# A nanobody against a DUF4430 domain-containing protein from the TACK group

Target sequence: MDNRLIKILLVSFMIWSVASTTALAYYYSLYIDIDRKYIELENTVNEYQGTIDDLQNVVSNLRGTLSNINSSYQELLQNYSEALNKLSALLRGGYVNIVIDFGNGTRLFYKFLVVIDENNTVFDLLVATGLSLDYTEYPEFNDVFINCIGGVCGQQTGDRSGLYWLLYVNTEPSAYGAMQSKVYGGDLVEWRYEEVTW

Starting nanobody, numbered sequentially like the target: QVQLQESGGGLVQAGDSLRLSCTTSGSISSFSYMGWFRQAPGEEREFGASITSGGSTNYADSVKGRFTISRDNAKNTVYLQMNSLKAEDTAVYYCAAYNMRGFNPRTLKKYWGQGTQVTVSS

Backbone model:
Amino acid sequence: MDNRLIKILLVSFMIWSVASTTALAYYYSLYIDIDRKYIELENTVNEYQGTIDDLQNVVSNLRGTLSNINSSYQELLQNYSEALNKLSALLRGGYVNIVIDFGNGTRLFYKFLVVIDENNTVFDLLVATGLSLDYTEYPEFNDVFINCIGGVCGQQTGDRSGLYWLLYVNTEPSAYGAMQSKVYGGDLVEWRYEEVTW
Amino acid sequence: QVQLQESGGGLVQAGDSLRLSCTTSGSISSFSYMGWFRQAPGEEREFGASITSGGSTNYADSVKGRFTISRDNAKNTVYLQMNSLKAEDTAVYYCAAYNMRGFNPRTLKKYWGQGTQVTVSS
């Protein structure tokens, strides 16, 4: 038996044994690396699920808060409306001042209490003075033109001039007659017997 | 010169609605009152509806509840919405405007449109 042939076989077997062991160790290392990556991915998925659950809770809480804010806002609007109604009731006793100016230095002064919730007109207050009135009705406007107050009547003084009763509200000439001129507490109503030219 | 232009008239069947418009050449807010009158053939012109510059309305009994007058100051236009029209509503409809300062009859100026025909068939 050649000793040289036996040595060659032993060396070949050793080389094959080392190669096989190395290959097995490599594949085992690869398996462990893949298993580790799988566990890391699983942990990442679980972390994302926890984040999703937290965000869902945050959204639910925000929806609840928004609902509460909307309810409080509606309650505030109701309280504001009620406060305005109470203030209006406290101002119920508003006064209107009426001046009848005859244009000769004679003036009559009246003060009437008016309720905010009622449609008070200049005509209503003029009637309430108790002065004699003569007026022309304009049914198409639901309004009147005052001809006479206290027996003093409109009269023509020239071809294109005359003395007539003119209505002023808060120092401005009224755009309307007595029935369409509304009055509120604090208003000044003036009837001026003055010359008009045309 | 103040001019009033009516539009929206026409032929409709009973129960229908029409909307008339009246546009002024000047600012609509300068008139104390604006309104609609109508005149059927052989009859006198009659009051239909009126509106003040402040928005208060007045209606003849024959049209109350069926007609609605309104105004649009930005467009210088007064509208008459006529609902539930009847054959007796057939007439020429005239827009009117009244310029009154201090509601003085001596300075009253009345302006009329040319009229628009409304015919309601049964």

All structures and changes in binding described here are computed, not measured.

## Contacts across the three CDR loops

The first candidate combines p.Ser32Arg, p.Phe103Val and p.Asn104Phe. In CDR1, Ser32 hydrogen-bonds to the backbone of target Ala175. In CDR3, Phe103 rests against target Asp143, Val144, Phe145, Tyr176 and Gly177, while Asn104 grazes target Phe145, Leu166 and Val196. The calculation disfavors the trio. No reliable binding geometry emerges, and no single substitution can be blamed.

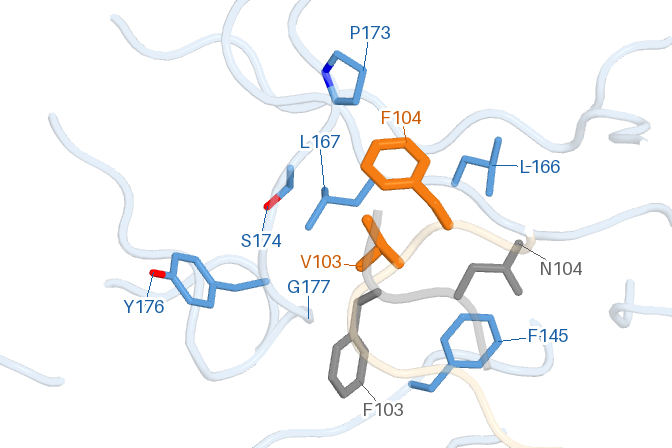
Substitutions p.Phe103Val and p.Asn104Phe near target Phe145, Leu166 and Tyr176, with old side chains gray, new ones orange and target residues blue. Here and below, any dashes link polar atoms that lie close in one sampled model; the text goes by what most predictions agree on, which may be fewer bonds.

Next come p.Ser32Leu, p.Gly102Gln and p.Arg106Ser. Ser32 has its bond to target Ala175, Gly102 skims target Leu166 and Ser174, and Arg106 lies against target Tyr164 and Trp198, hydrogen-bonding to the tyrosine. Predicted affinity falls. The pose is uncertain; lost hydrogen bonds or crowding at the former glycine could each contribute.

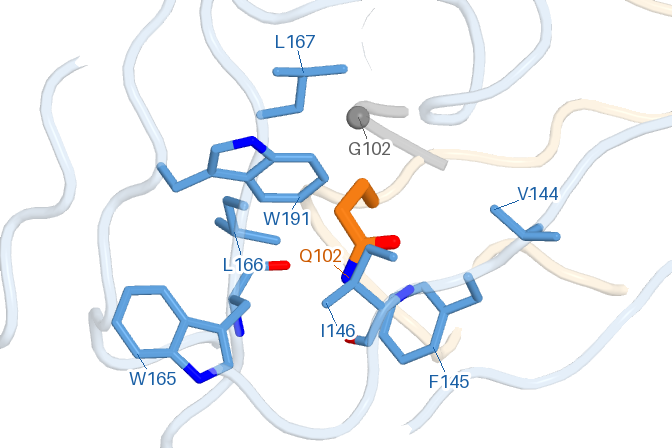
Substitution p.Gly102Gln, overlaid on the earlier pose, near target Phe145, Leu166 and Leu167.

Alone, p.Ser50Gly removes a CDR2 hydroxyl that bonds to the backbone of target Glu140. This is predicted to destabilize the complex. No dependable pose remains, suggesting that this small polar contact helps seat the nanobody.

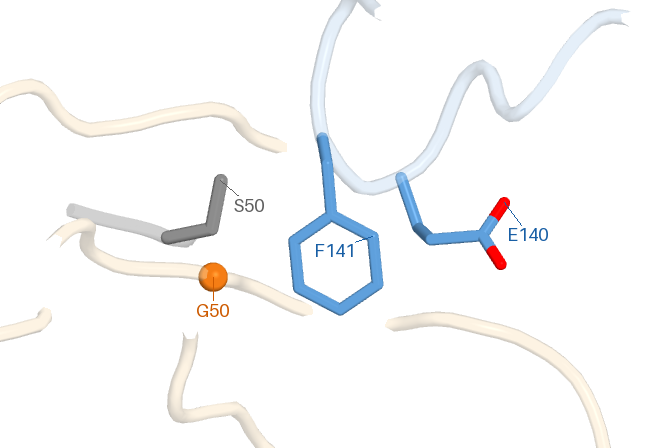
Substitution p.Ser50Gly beside target Glu140 and Phe141.

Also in CDR2, p.Ser53Trp replaces a serine hydrogen-bonded to target Tyr176. The change is predicted to diminish binding. Its contacts cannot be assigned, but the large indole may be hard to fit beside that tyrosine.

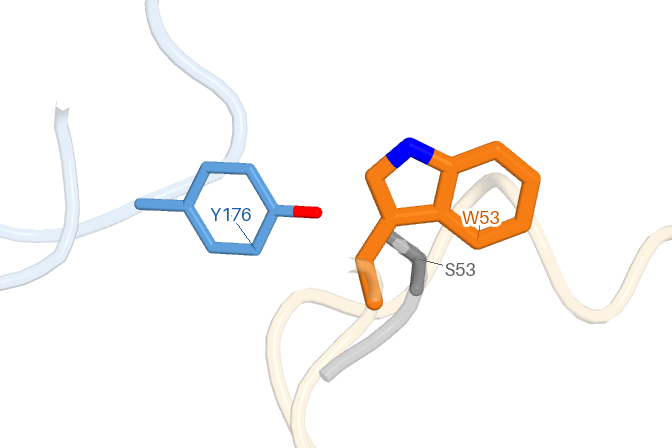
Substitution p.Ser53Trp beside target Tyr176.

Another candidate carries p.Ser32Tyr, p.Ser53Ile and p.Phe103Ile, altering the serines that bond to target Ala175 and Tyr176 and the ring that lies along target Asp143 to Phe145. Together they are predicted to be damaging. The model settles on no clear arrangement, leaving the effects of bulkier residues at the serine positions and of the missing ring entangled.

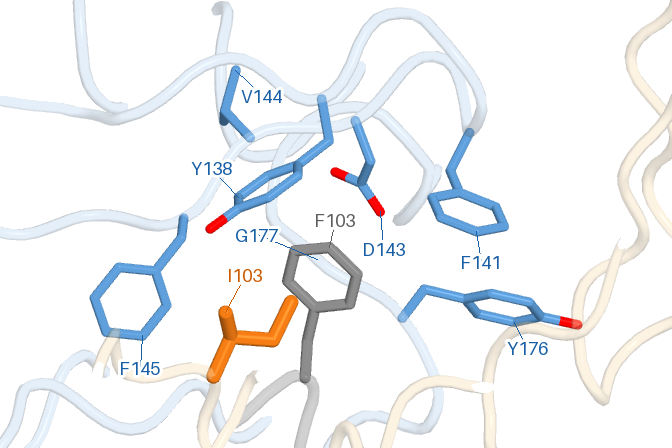
Substitution p.Phe103Ile among target Asp143, Val144, Phe145 and Tyr176.

With p.Tyr33His, p.Ser53Leu and p.Gly54Tyr, CDR1 and CDR2 change together. Tyr33 contacts target Phe141 and Asp143 and hydrogen-bonds to the aspartate; Ser53 and the Gly54 backbone both bond to target Tyr176. Again, predicted affinity falls. The placement is unresolved, perhaps because several neighboring polar contacts are disturbed at once.

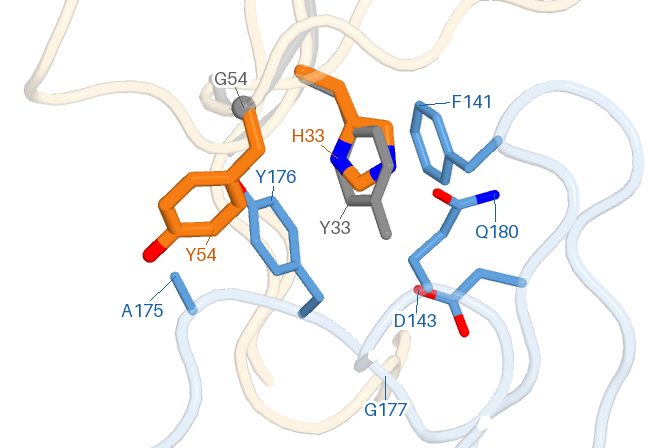
Substitutions p.Tyr33His and p.Gly54Tyr, overlaid on the earlier pose, near target Phe141, Asp143 and Tyr176.

## CDR2 at target Tyr176 and CDR3 near target Tyr164

Substitution p.Asn104Asp puts a negative charge where asparagine lightly meets target Phe145, Leu166 and Val196. It is predicted to be tolerated, with no clear gain. Aspartate only brushes target Trp198, so one marginal contact seems to replace others. The starting nanobody remains the working design.

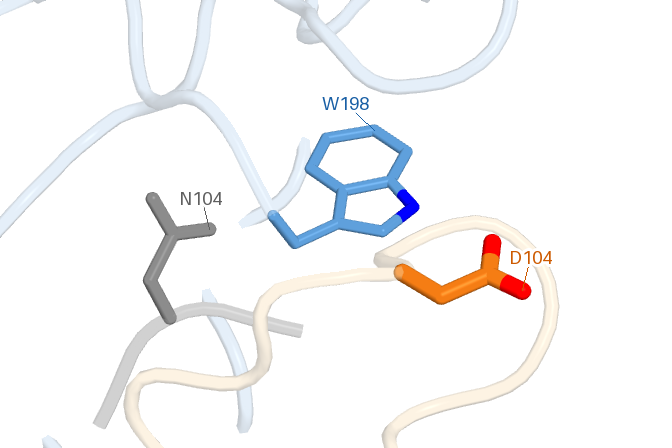
Substitution p.Asn104Asp near target Trp198, with the earlier binder overlaid on the new pose.

The following candidate joins p.Ser56Tyr, p.Phe103Leu and p.Arg106Thr. Ser56 only skirts target Gln180, whereas Phe103 covers the patch around target Phe145 and Arg106 reaches target Tyr164 and Trp198. This set is disfavored by the calculation. No trustworthy pose results; shrinking two CDR3 side chains may cost contact area, though the new tyrosine could also matter.

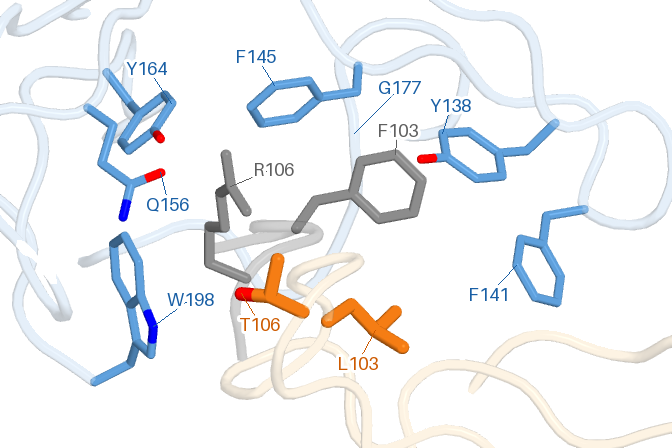
Substitutions p.Phe103Leu and p.Arg106Thr, overlaid on the earlier pose, near target Phe145, Tyr164 and Trp198.

Substitution p.Ser53Gly deletes the side chain that bonds to target Tyr176. Predicted binding is essentially unchanged. Glycine keeps a faint contact there, while binder Tyr33 now leans on target Tyr176 and binder Asn104 on target Phe145. The serine's bond thus looks dispensable, and bulk better explains the tryptophan result. The working design keeps Ser53.

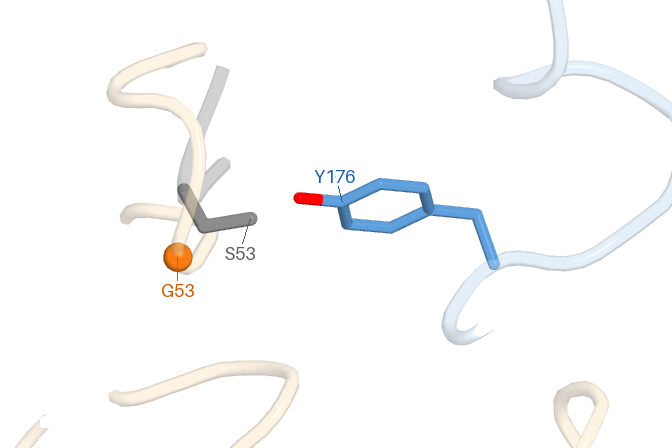
Substitution p.Ser53Gly beside target Tyr176.

In p.Arg106Tyr, a ring replaces the arginine that contacts target Tyr164 and Trp198. The calculation is indifferent to the swap. Tyrosine stays against target Tyr164 without the hydrogen bond or the Trp198 contact, suggesting that positive charge is not essential here. It is not carried forward.

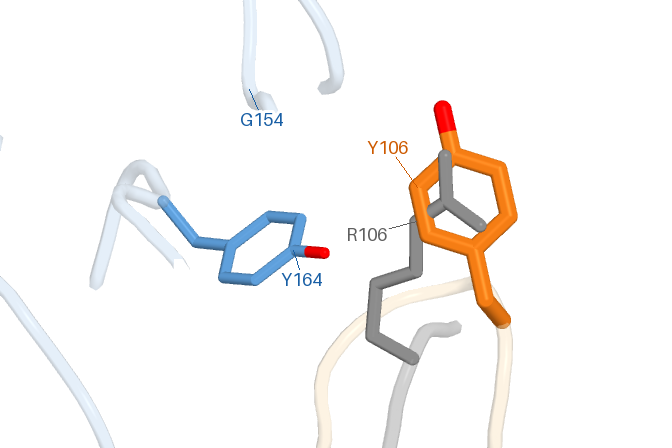
Substitution p.Arg106Tyr near target Gly154 and Tyr164, with the earlier binder overlaid on the new pose.

Substitution p.Asn104Tyr enlarges the residue lying loosely by target Phe145, Leu166 and Val196. It is predicted to boost binding and enters the working design. The ring settles against target Val196. Elsewhere, binder Tyr33 gains contact with target Tyr176 and a bond to the backbone of target Gly177, and binder Arg106 bonds to target Gln156. The benefit may come from both the nonpolar contact and a wider adjustment of the pose.

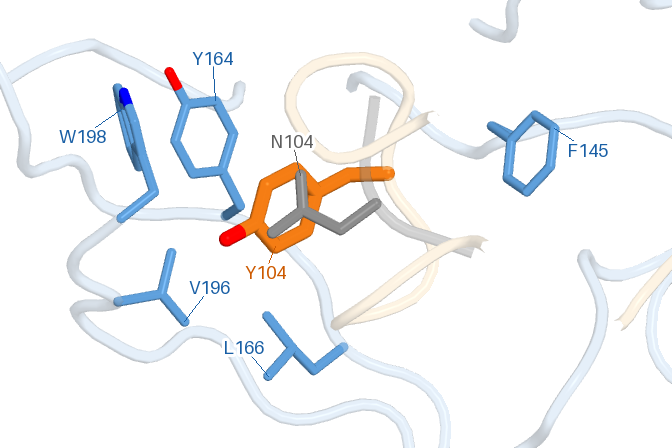
Substitution p.Asn104Tyr among target Phe145, Leu166 and Val196.

## CDR1 at target Ala175 and CDR3 around target Phe145

On this Tyr104 background, p.Ser32Val replaces a serine that bonds to the backbone of target Ala175 and touches target Tyr176. Predicted affinity falls sharply, so serine stays. The complex has no well-defined pose. Valine is branched and lacks a hydroxyl, so this site probably needs a small hydrogen-bonding side chain, consistent with the earlier combinations that replaced Ser32.

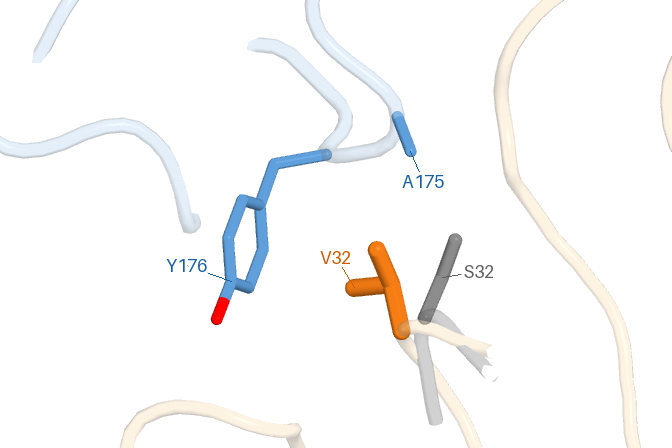
Substitution p.Ser32Val beside target Ala175 and Tyr176.

Substitution p.Phe103His changes a ring that, in the working design, now only grazes target Phe145, Ser174 and Tyr176. Histidine is predicted to be advantageous and is kept. It nestles among target Phe145, Ile146, Leu166, Leu167 and Trp191 and hydrogen-bonds to the backbones of target Ile146 and Trp165. Binder Met100 gains contacts with target Tyr138 and Gly177, and binder Pro105 with target Tyr164. Imidazole likely suits this pocket because it pairs a flat surface with nitrogens that can bond to backbone groups, which phenylalanine and the aliphatic side chains tried earlier cannot do.

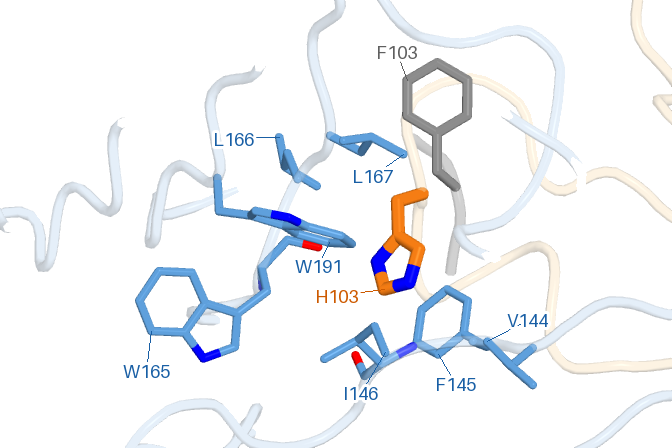
Substitution p.Phe103His among target Phe145, Ile146, Trp165, Leu167 and Trp191.

The next candidate adds p.Tyr104Asn, p.Thr107Val and p.Leu108Met. Tyr104 currently lies against target Leu166 and Val196, Thr107 has no persistent target partner, and Leu108 meets target Phe145. The combination is predicted to stabilize the complex greatly and becomes the working design. Asn104 and Met108 keep their predecessors' partners, and Val107 still makes no lasting contact. Binder Ser32 picks up contact with target Tyr176, binder Arg106 bonds to the backbone of target Thr197, and binder Lys110 meets target Phe141. CDR3 may sit better as a whole, but the local contacts do not explain the gain, and no one substitution can take credit.

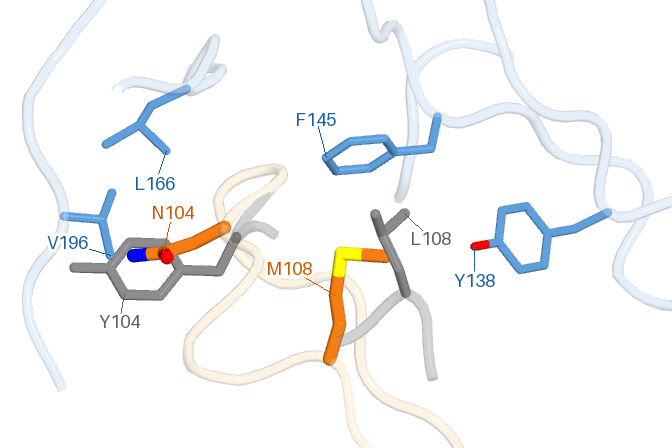
Substitutions p.Tyr104Asn and p.Leu108Met near target Tyr138, Phe145, Leu166 and Val196.

Substitution p.Met108Arg brings a charge to the position resting against target Phe145. It is strongly disfavored by the calculation and is dropped. Arginine still reaches the ring, but binder Tyr33 loses its bond to target Gly177 and binder Asn104 its contact with target Val196. A charged group on this nonpolar patch plausibly unsettles the surrounding interface.

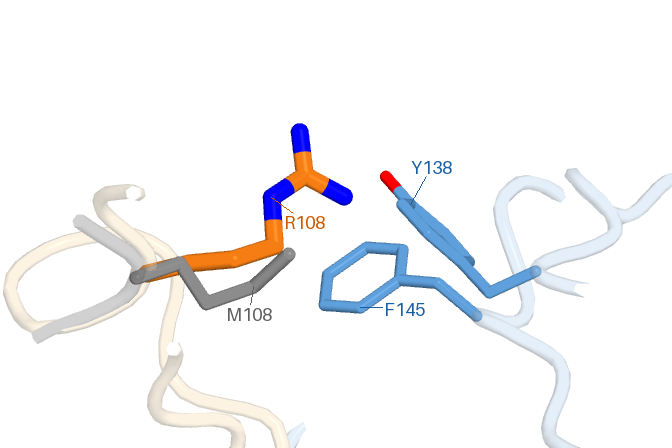
Substitution p.Met108Arg near target Tyr138 and Phe145.

## The whole interface

The best design carries p.Phe103His, p.Thr107Val and p.Leu108Met, with position 104 back to asparagine. The calculation strongly favors it over the start and models its interface with confidence.

Final sequence: QVQLQESGGGLVQAGDSLRLSCTTSGSISSFSYMGWFRQAPGEEREFGASITSGGSTNYADSVKGRFTISRDNAKNTVYLQMNSLKAEDTAVYYCAAYNMRGHNPRVMKKYWGQGTQVTVSS

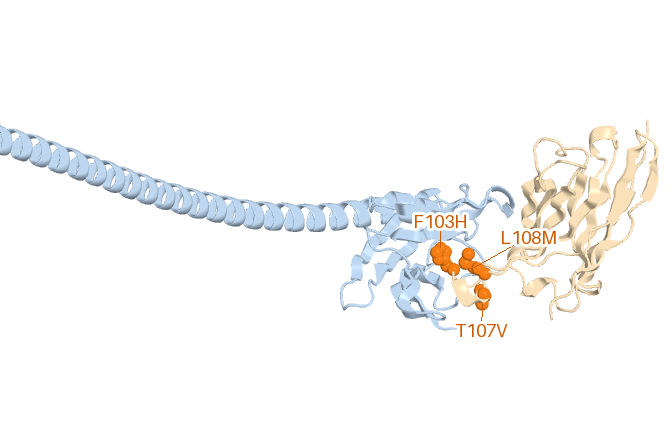
The final complex, with the target pale blue, the binder pale orange and side chains that differ from the start as orange spheres.

The predictions favor histidine at binder position 103, filling the pocket by target Phe145 and Trp191 while bonding to its backbone, and an uncharged, hydrophobic residue at 108 against target Phe145. They favor keeping binder Ser32 and Ser50 for their bonds to the backbones of target Ala175 and Glu140, and a small residue at 53 beside target Tyr176. In the final model, binder Tyr33, Tyr98 and Met100 cover the aromatic surface formed by target Tyr138, Phe141 and Tyr176, and binder Lys110 forms a salt bridge with target Glu140, though none of these was tested alone.

Binder positions 104 and 106 appear more permissive: asparagine or tyrosine can meet target Val196, depending on the surrounding loop, and tyrosine can stand in for Arg106 in the starting design. The calculations argue against valine at binder position 32, glycine at 50, a bulky ring at 53 and arginine at 108.